Side-chain changes in a minibinder against Cys-tRNA(Pro)/Cys-tRNA(Cys) deacylase

The starting design is a 92-residue minibinder that rests its first and fourth helices against the Cys-tRNA(Pro)/Cys-tRNA(Cys) deacylase of Pseudoalteromonas. All structures, gains, losses and neutral effects described here are computational estimates, not measurements.

Target sequence: MTPAVTLLEKHKHAYELLSFSHDPQADNYGQEVVAKLSLDCESVFKTLVLKTANNDYVVAITTVNRTVDTKALAKLVGCKKVAMASASEVERITGYVLGGVSPFAQKKRLPTFVYQSALQQPRIYVSAGKRGVELAIAPDVLAQLLPVKFGAF

Starting design: SKSKKRELRSLGNKLITFLITIINSPFDKKRYKEFFKLLRRFYRLMKELGIIEAKEVKKLIKKLRKAVEKKDEKVRIYAIKLVRVVYKVMNQ

A model of the two together, with the target as the first chain:
């Protein structure tokens, strides 16, 4: 049971856990999730940490098949520029290992930005906090538990 | 009718834009009057086209309006549910 699962149970949100045998040699974890769990790639989301020029951190949640438009994200954040945080920064800030970052139960409560296509899905899949384990949730759970804004980035 | 389905899609796109603004800033009242006008029109088109989700949309309109009036945090939840229903309906 991960901190993310514990948080969902504490707040009595419905979820489903899906597991697969993760190949640590896989080139693209997001593609592995889609393939091994037989999911629609538009429903599978990755959790990324970015840093502003002022060294503030933000979380971006987008589909595994998208790349973050950092200019669009910076506008939504209300800052000049954002860039990907380093692996060590991500692990320190979130408390998760890279590639297994859950949006839930991170060590710091960060401003969180969700790609708006999430709102079109009946269920989305996000990390449970370790590679090979995914959470299926309704997208409104993100808005109930996290300080989120939705947008295109 | 093809004309009504085109109008439904056009209204749906406008509504999703409004709904995202509402989700991100639920207690900024600037756009609720226009939003509810468009939402009622969308609902009416659903009824004219016999779309079964009209019953769900009617319930969500009532819940959202009440939550807005009471400044209830559930505004965000009802708006999120509306995005999914509007998206589903406009793409039928």

On binder helix 1, Ile20 touches target Gln116 and Phe150, while Ile23 and Asn24 meet the strand carrying Phe150. Helix 4 covers the rest of the site with Arg76, Ile77, Ile80, Val83, Arg84 and Tyr87. The target offers a mixed surface, with hydrophobic Leu119 and Phe150 among several glutamines and Asp140. This design is the initial running best.

The first candidate is R76F, on helix 4, where the binder's arginine hydrogen-bonds to the backbone of target Ala143 and Val148. As far as predicted binding goes, the change is strongly detrimental. The binder can no longer be placed reliably on the target. Phenylalanine has no side-chain donor for backbone carbonyls, so the starting design probably loses a polar anchor. Arg76 stays.

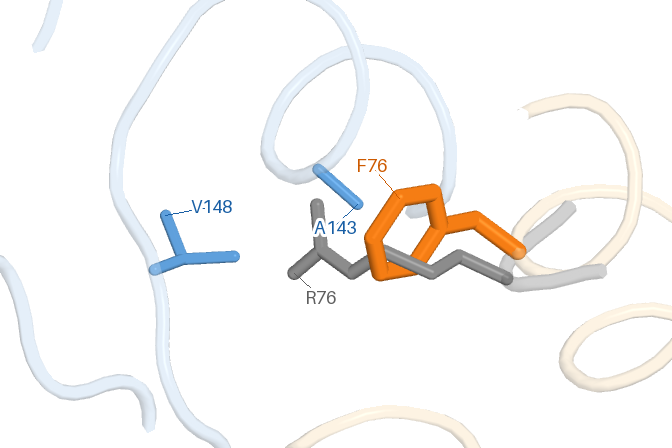
R76F beside target Ala143 and Val148, with the old side chain in gray, the new one in orange and target residues in blue. These views use one predicted model apiece and draw its polar contacts as dashes; some don't hold up in repeat predictions, and the text doesn't count them.

Next door, I77E puts an acid in place of the isoleucine lying against target Gln144. Relative to the running best, it seems to disfavor the modelled complex, and it is dropped. Glu77 finds no lasting partner, and binder Arg84 loses touch with target Gln121. A negative charge may be unwelcome so near target Asp140.

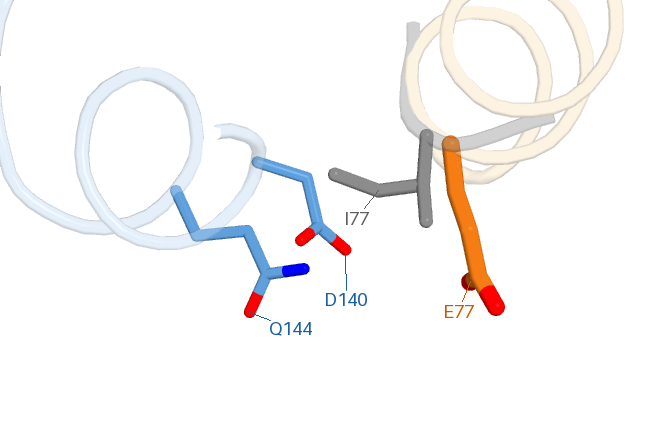
I77E with target Asp140 and Gln144.

On helix 1, N24L replaces an asparagine that leans on target Lys149 and hydrogen-bonds to the backbone of Phe150. The predicted binding verdict is very unfavorable, and no dependable arrangement of the complex emerges. Leucine is similar in size but lacks the amide, which suggests that the bond to the target strand helps locate the binder. Asn24 is retained.

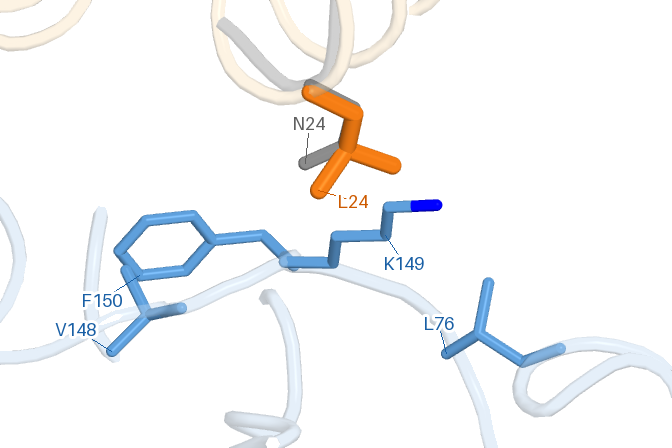
N24L, overlaid on the earlier design's pose, with target Leu76, Val148, Lys149 and Phe150.

V83L enlarges a helix 4 side chain that touches target Leu119. With this change, the binder's predicted hold loosens, so valine remains. Leu83 still meets Leu119, and binder Asn24 and Tyr87 gain packing against target Phe150 and Leu119 respectively, while Arg84 parts from target Gln121. The extra bulk may shift the helix into a poorer fit despite the added contacts.

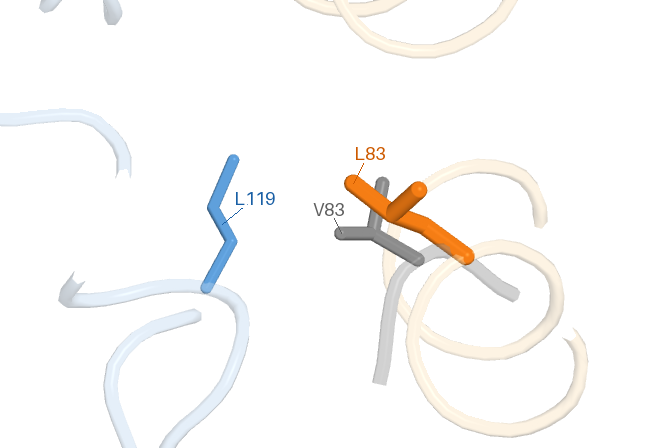
V83L with target Leu119.

Further along helix 4, Y87L removes the aromatic ring resting on target Gln120. The computed result is weaker binding, and the change is set aside. Leu87 keeps the Gln120 contact, but binder Arg84 again leaves target Gln121. A flat ring plausibly covers the glutamine better than a shorter aliphatic group does.

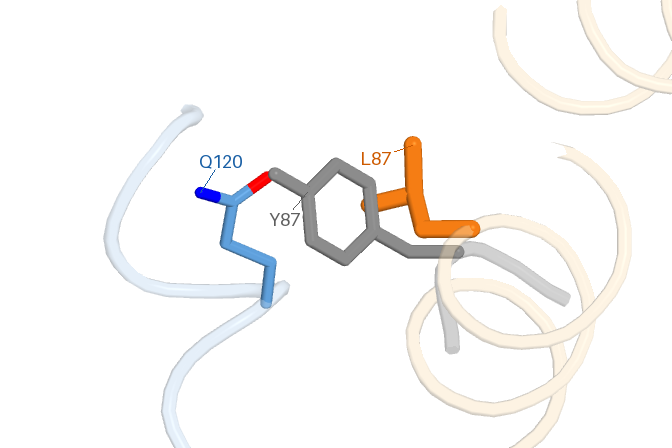
Y87L with target Gln120.

R84V exchanges a long, charged helix 4 residue, in contact with target Gln121 and Pro122, for a compact hydrophobic one. For predicted binding, it is beneficial. Val84 keeps only Pro122, but binder Ile20 now reaches target Leu119, Asn24 lies against Phe150, and Ile77 meets Asp140. Binder Arg76 gives up its hydrogen bond to Ala143. The smaller residue probably lets both helices settle into a better fit. R84V is carried forward in the new running best.

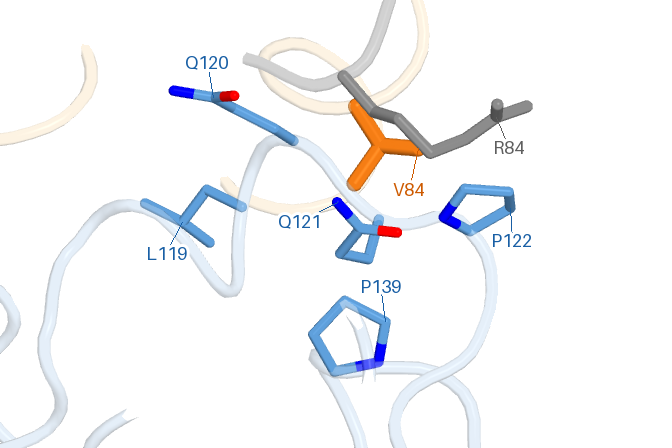
R84V with target Leu119, Gln120, Gln121, Pro122 and Pro139.

On that background, Y87N puts a small amide in place of the tyrosine against target Gln120. Compared with the running best, it is predicted to disfavor complex formation heavily. Asn87 still touches Gln120 and adds a hydrogen bond to the backbone of target Leu119, while binder Ile20 loses Leu119. The new bond apparently cannot repay the loss of the ring's broad surface, in line with the leucine result. Tyr87 stays.

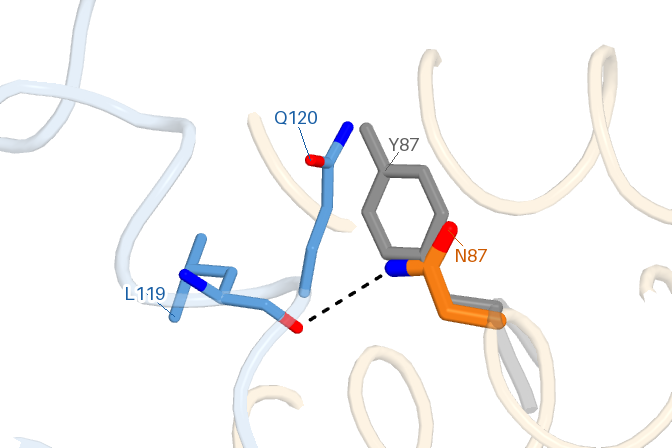
Y87N with target Leu119 and Gln120.

I77P alters the helix 4 isoleucine that now spans target Asp140, Ala143 and Gln144. The computed verdict on binding is sharply unfavorable, and the candidate is discarded. Pro77 reaches only Gln144, and binder Asn24 loses its packing against target Phe150. Proline covers less of the target and, lacking a backbone NH, may also disturb the binder's helix.

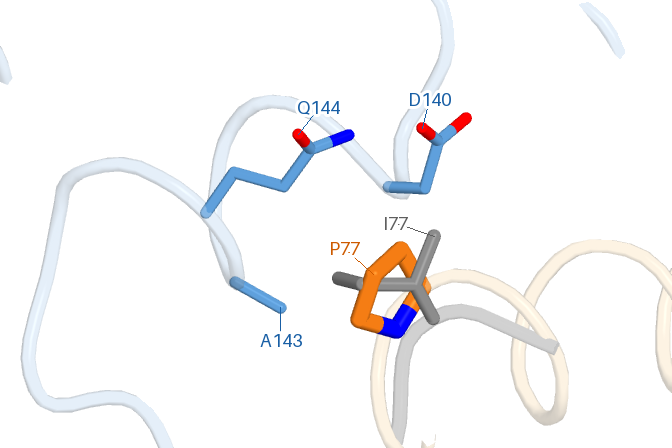
I77P with target Asp140, Ala143 and Gln144.

Back on helix 1, I23M lengthens the side chain that sits against target Phe150. The modelled hold on the target loosens greatly, so the change is not kept. Met23 touches both Leu119 and Phe150, binder Lys81 forms a salt bridge with target Asp140, and Tyr87 hydrogen-bonds to Gln120. However, the contacts that binder Ile20, Asn24 and Ile77 gained with R84V all disappear. The longer chain seems to push the binder out of that seating, and the new polar interactions do not appear to compensate.

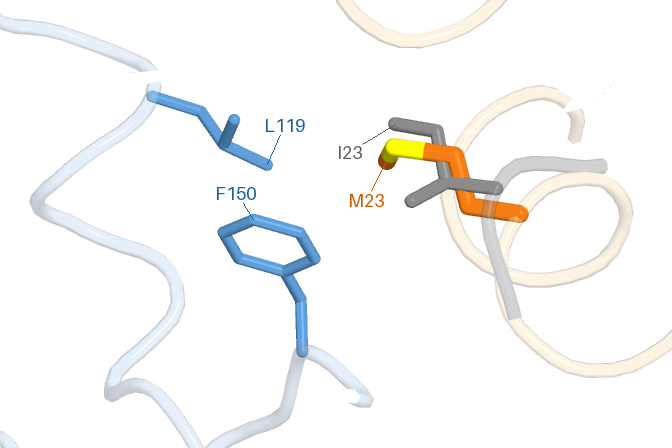
I23M with target Leu119 and Phe150.

I80V trims a helix 4 residue nestled among target Leu119, Asp140 and Phe150. Binding is computed to be essentially unaltered. Val80 retains only Asp140, and packing also lapses between binder Asn24 and target Phe150, Ile77 and Asp140, and Val84 and Pro122. The contacts do not explain why this costs so little. The running best keeps Ile80.

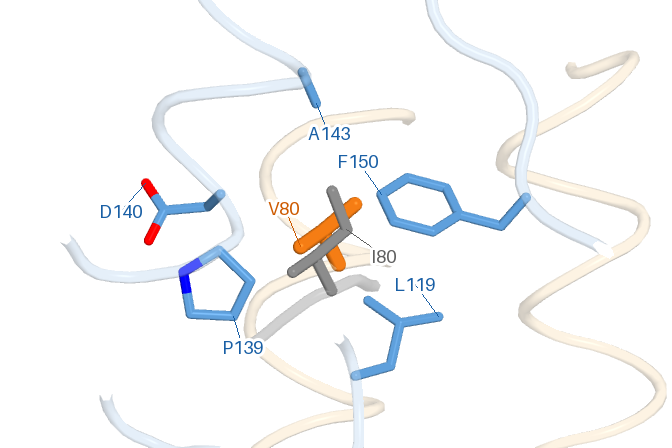
I80V with target Leu119, Pro139, Asp140, Ala143 and Phe150.

I77L keeps the size of the binder residue facing target Asp140, Ala143 and Gln144 but moves its branch point outward. In terms of expected binding, the change is highly detrimental. Leu77 misses Ala143, and packing is lost between binder Ile20 and target Leu119, Asn24 and Phe150, and Val84 and Pro122. Since the two isomers are similarly hydrophobic, shape is the likely cause. Isoleucine remains.

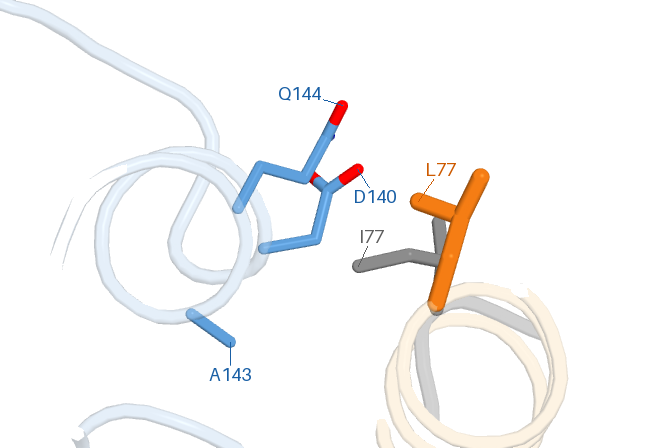
I77L with target Asp140, Ala143 and Gln144.

I23V shortens the helix 1 isoleucine on target Phe150 by a carbon. Relative to the running best, it seems to leave predicted complex formation about the same. Val23 still touches Phe150, and the other contacts persist. Taken with the methionine result, this suggests that a compact side chain branched at the beta carbon suits the position. With no clear gain, Ile23 stays.

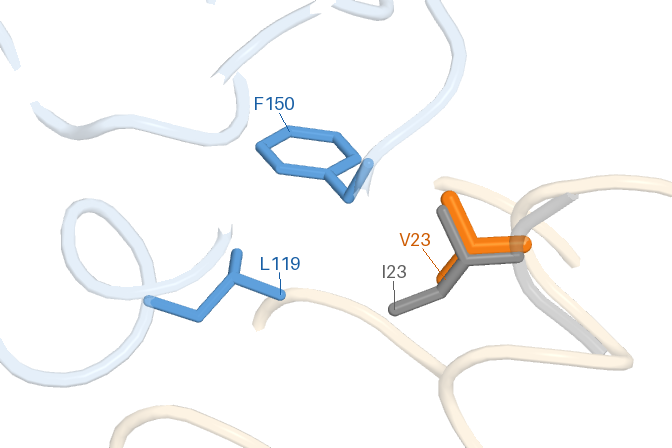
I23V with target Leu119 and Phe150.

V83A reduces the helix 4 valine against target Leu119 to a methyl side chain. Here the predicted binding verdict is favorable. Ala83 still touches Leu119, and binder Ile23 now reaches it too, although Asn24 loses its packing against target Phe150. Given the poorer result with leucine earlier, less bulk here probably lets Leu119 sit more snugly between the binder's helices. V83A joins R84V in the running best.

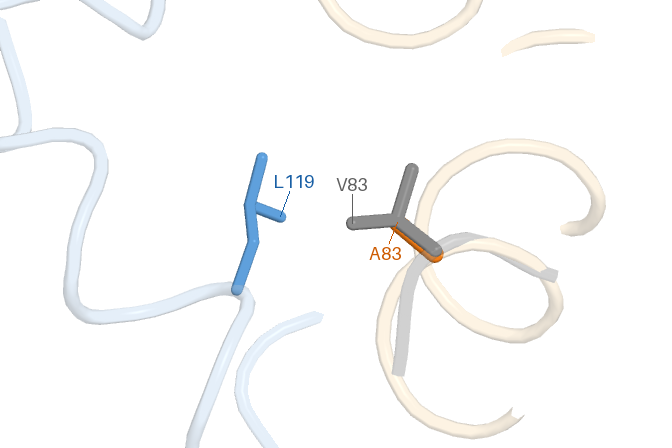
V83A with target Leu119.

V84D places a carboxylate where the binder's valine now contacts target Leu119 and Pro122. With it, the computed hold on the target slackens markedly. Asp84 only grazes the target stretch from Leu119 to Pro122, and binder Ile80, Lys81 and Ala83 lose target Pro139, Asp140 and Leu119 respectively. Stripping water from a charge beside nonpolar groups is costly, which may be why valine outperforms both aspartate and arginine. Val84 is kept.

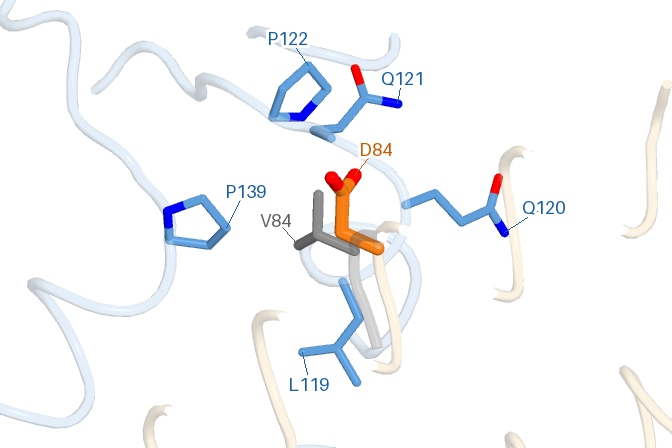
V84D with target Leu119, Gln120, Gln121, Pro122 and Pro139.

I77V shortens the binder residue lying across target Asp140, Ala143 and Gln144 while preserving its beta branch. The calculation gives roughly unaltered binding, and the running best stands. Val77 holds Asp140 and Gln144 without reaching Ala143. Leucine touches the same residues yet fares far worse, so branching close to the backbone may matter more than the Ala143 contact itself.

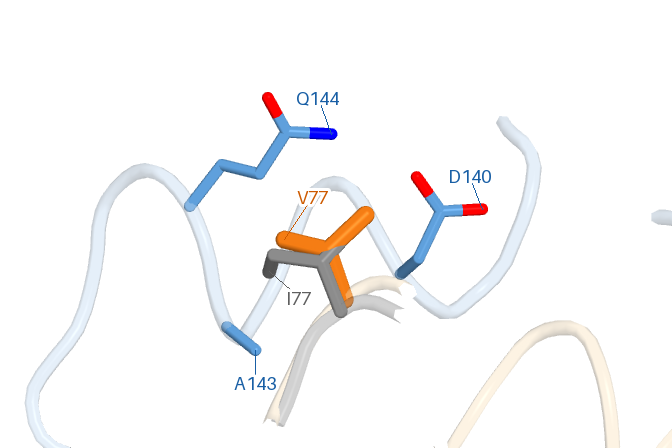
I77V with target Asp140, Ala143 and Gln144.

The best design overall carries V83A and R84V. It is predicted to bind far better than the starting design, and its interface is modelled with confidence.

Final design: SKSKKRELRSLGNKLITFLITIINSPFDKKRYKEFFKLLRRFYRLMKELGIIEAKEVKKLIKKLRKAVEKKDEKVRIYAIKLAVVVYKVMNQ

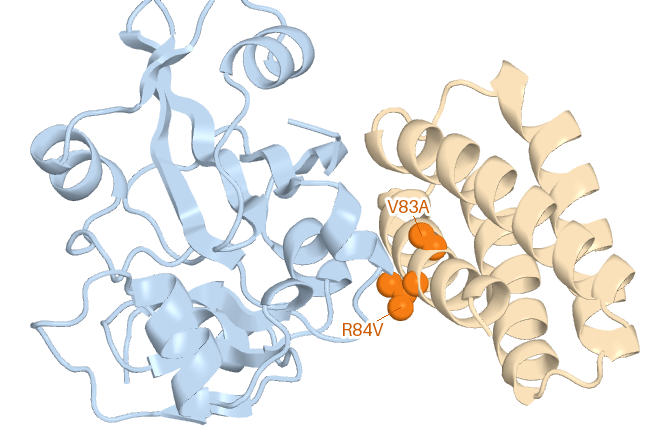
The whole final complex, with the target in pale blue, the binder in pale orange and the side chains changed by V83A and R84V as orange spheres.

The predictions favor a binder that closes around target Leu119, using Ile20 and Ile23 from helix 1 and Ile80, Ala83, Val84 and Tyr87 from helix 4. They prefer a very small side chain at binder position 83, a compact nonpolar one at 84 beside target Pro122, and the tyrosine ring at 87 against Gln120. Beta-branched residues suit position 23, on target Phe150, and position 77, on the helix bearing Asp140 and Gln144. Valine does about as well as isoleucine at both, and also at 80.

At the target strand, the predictions favor keeping binder Asn24 and its hydrogen bond to the Phe150 backbone. Arginine is much preferred to phenylalanine at binder position 76 in the starting design, though it is not among the final contacts. The changes to avoid are leucine at 24, methionine at 23, extra bulk at 83, charge at 84, leucine or asparagine at 87, and glutamate, proline or leucine at 77. On this surface, close fit appears to matter more to predicted binding than an added hydrogen bond or salt bridge.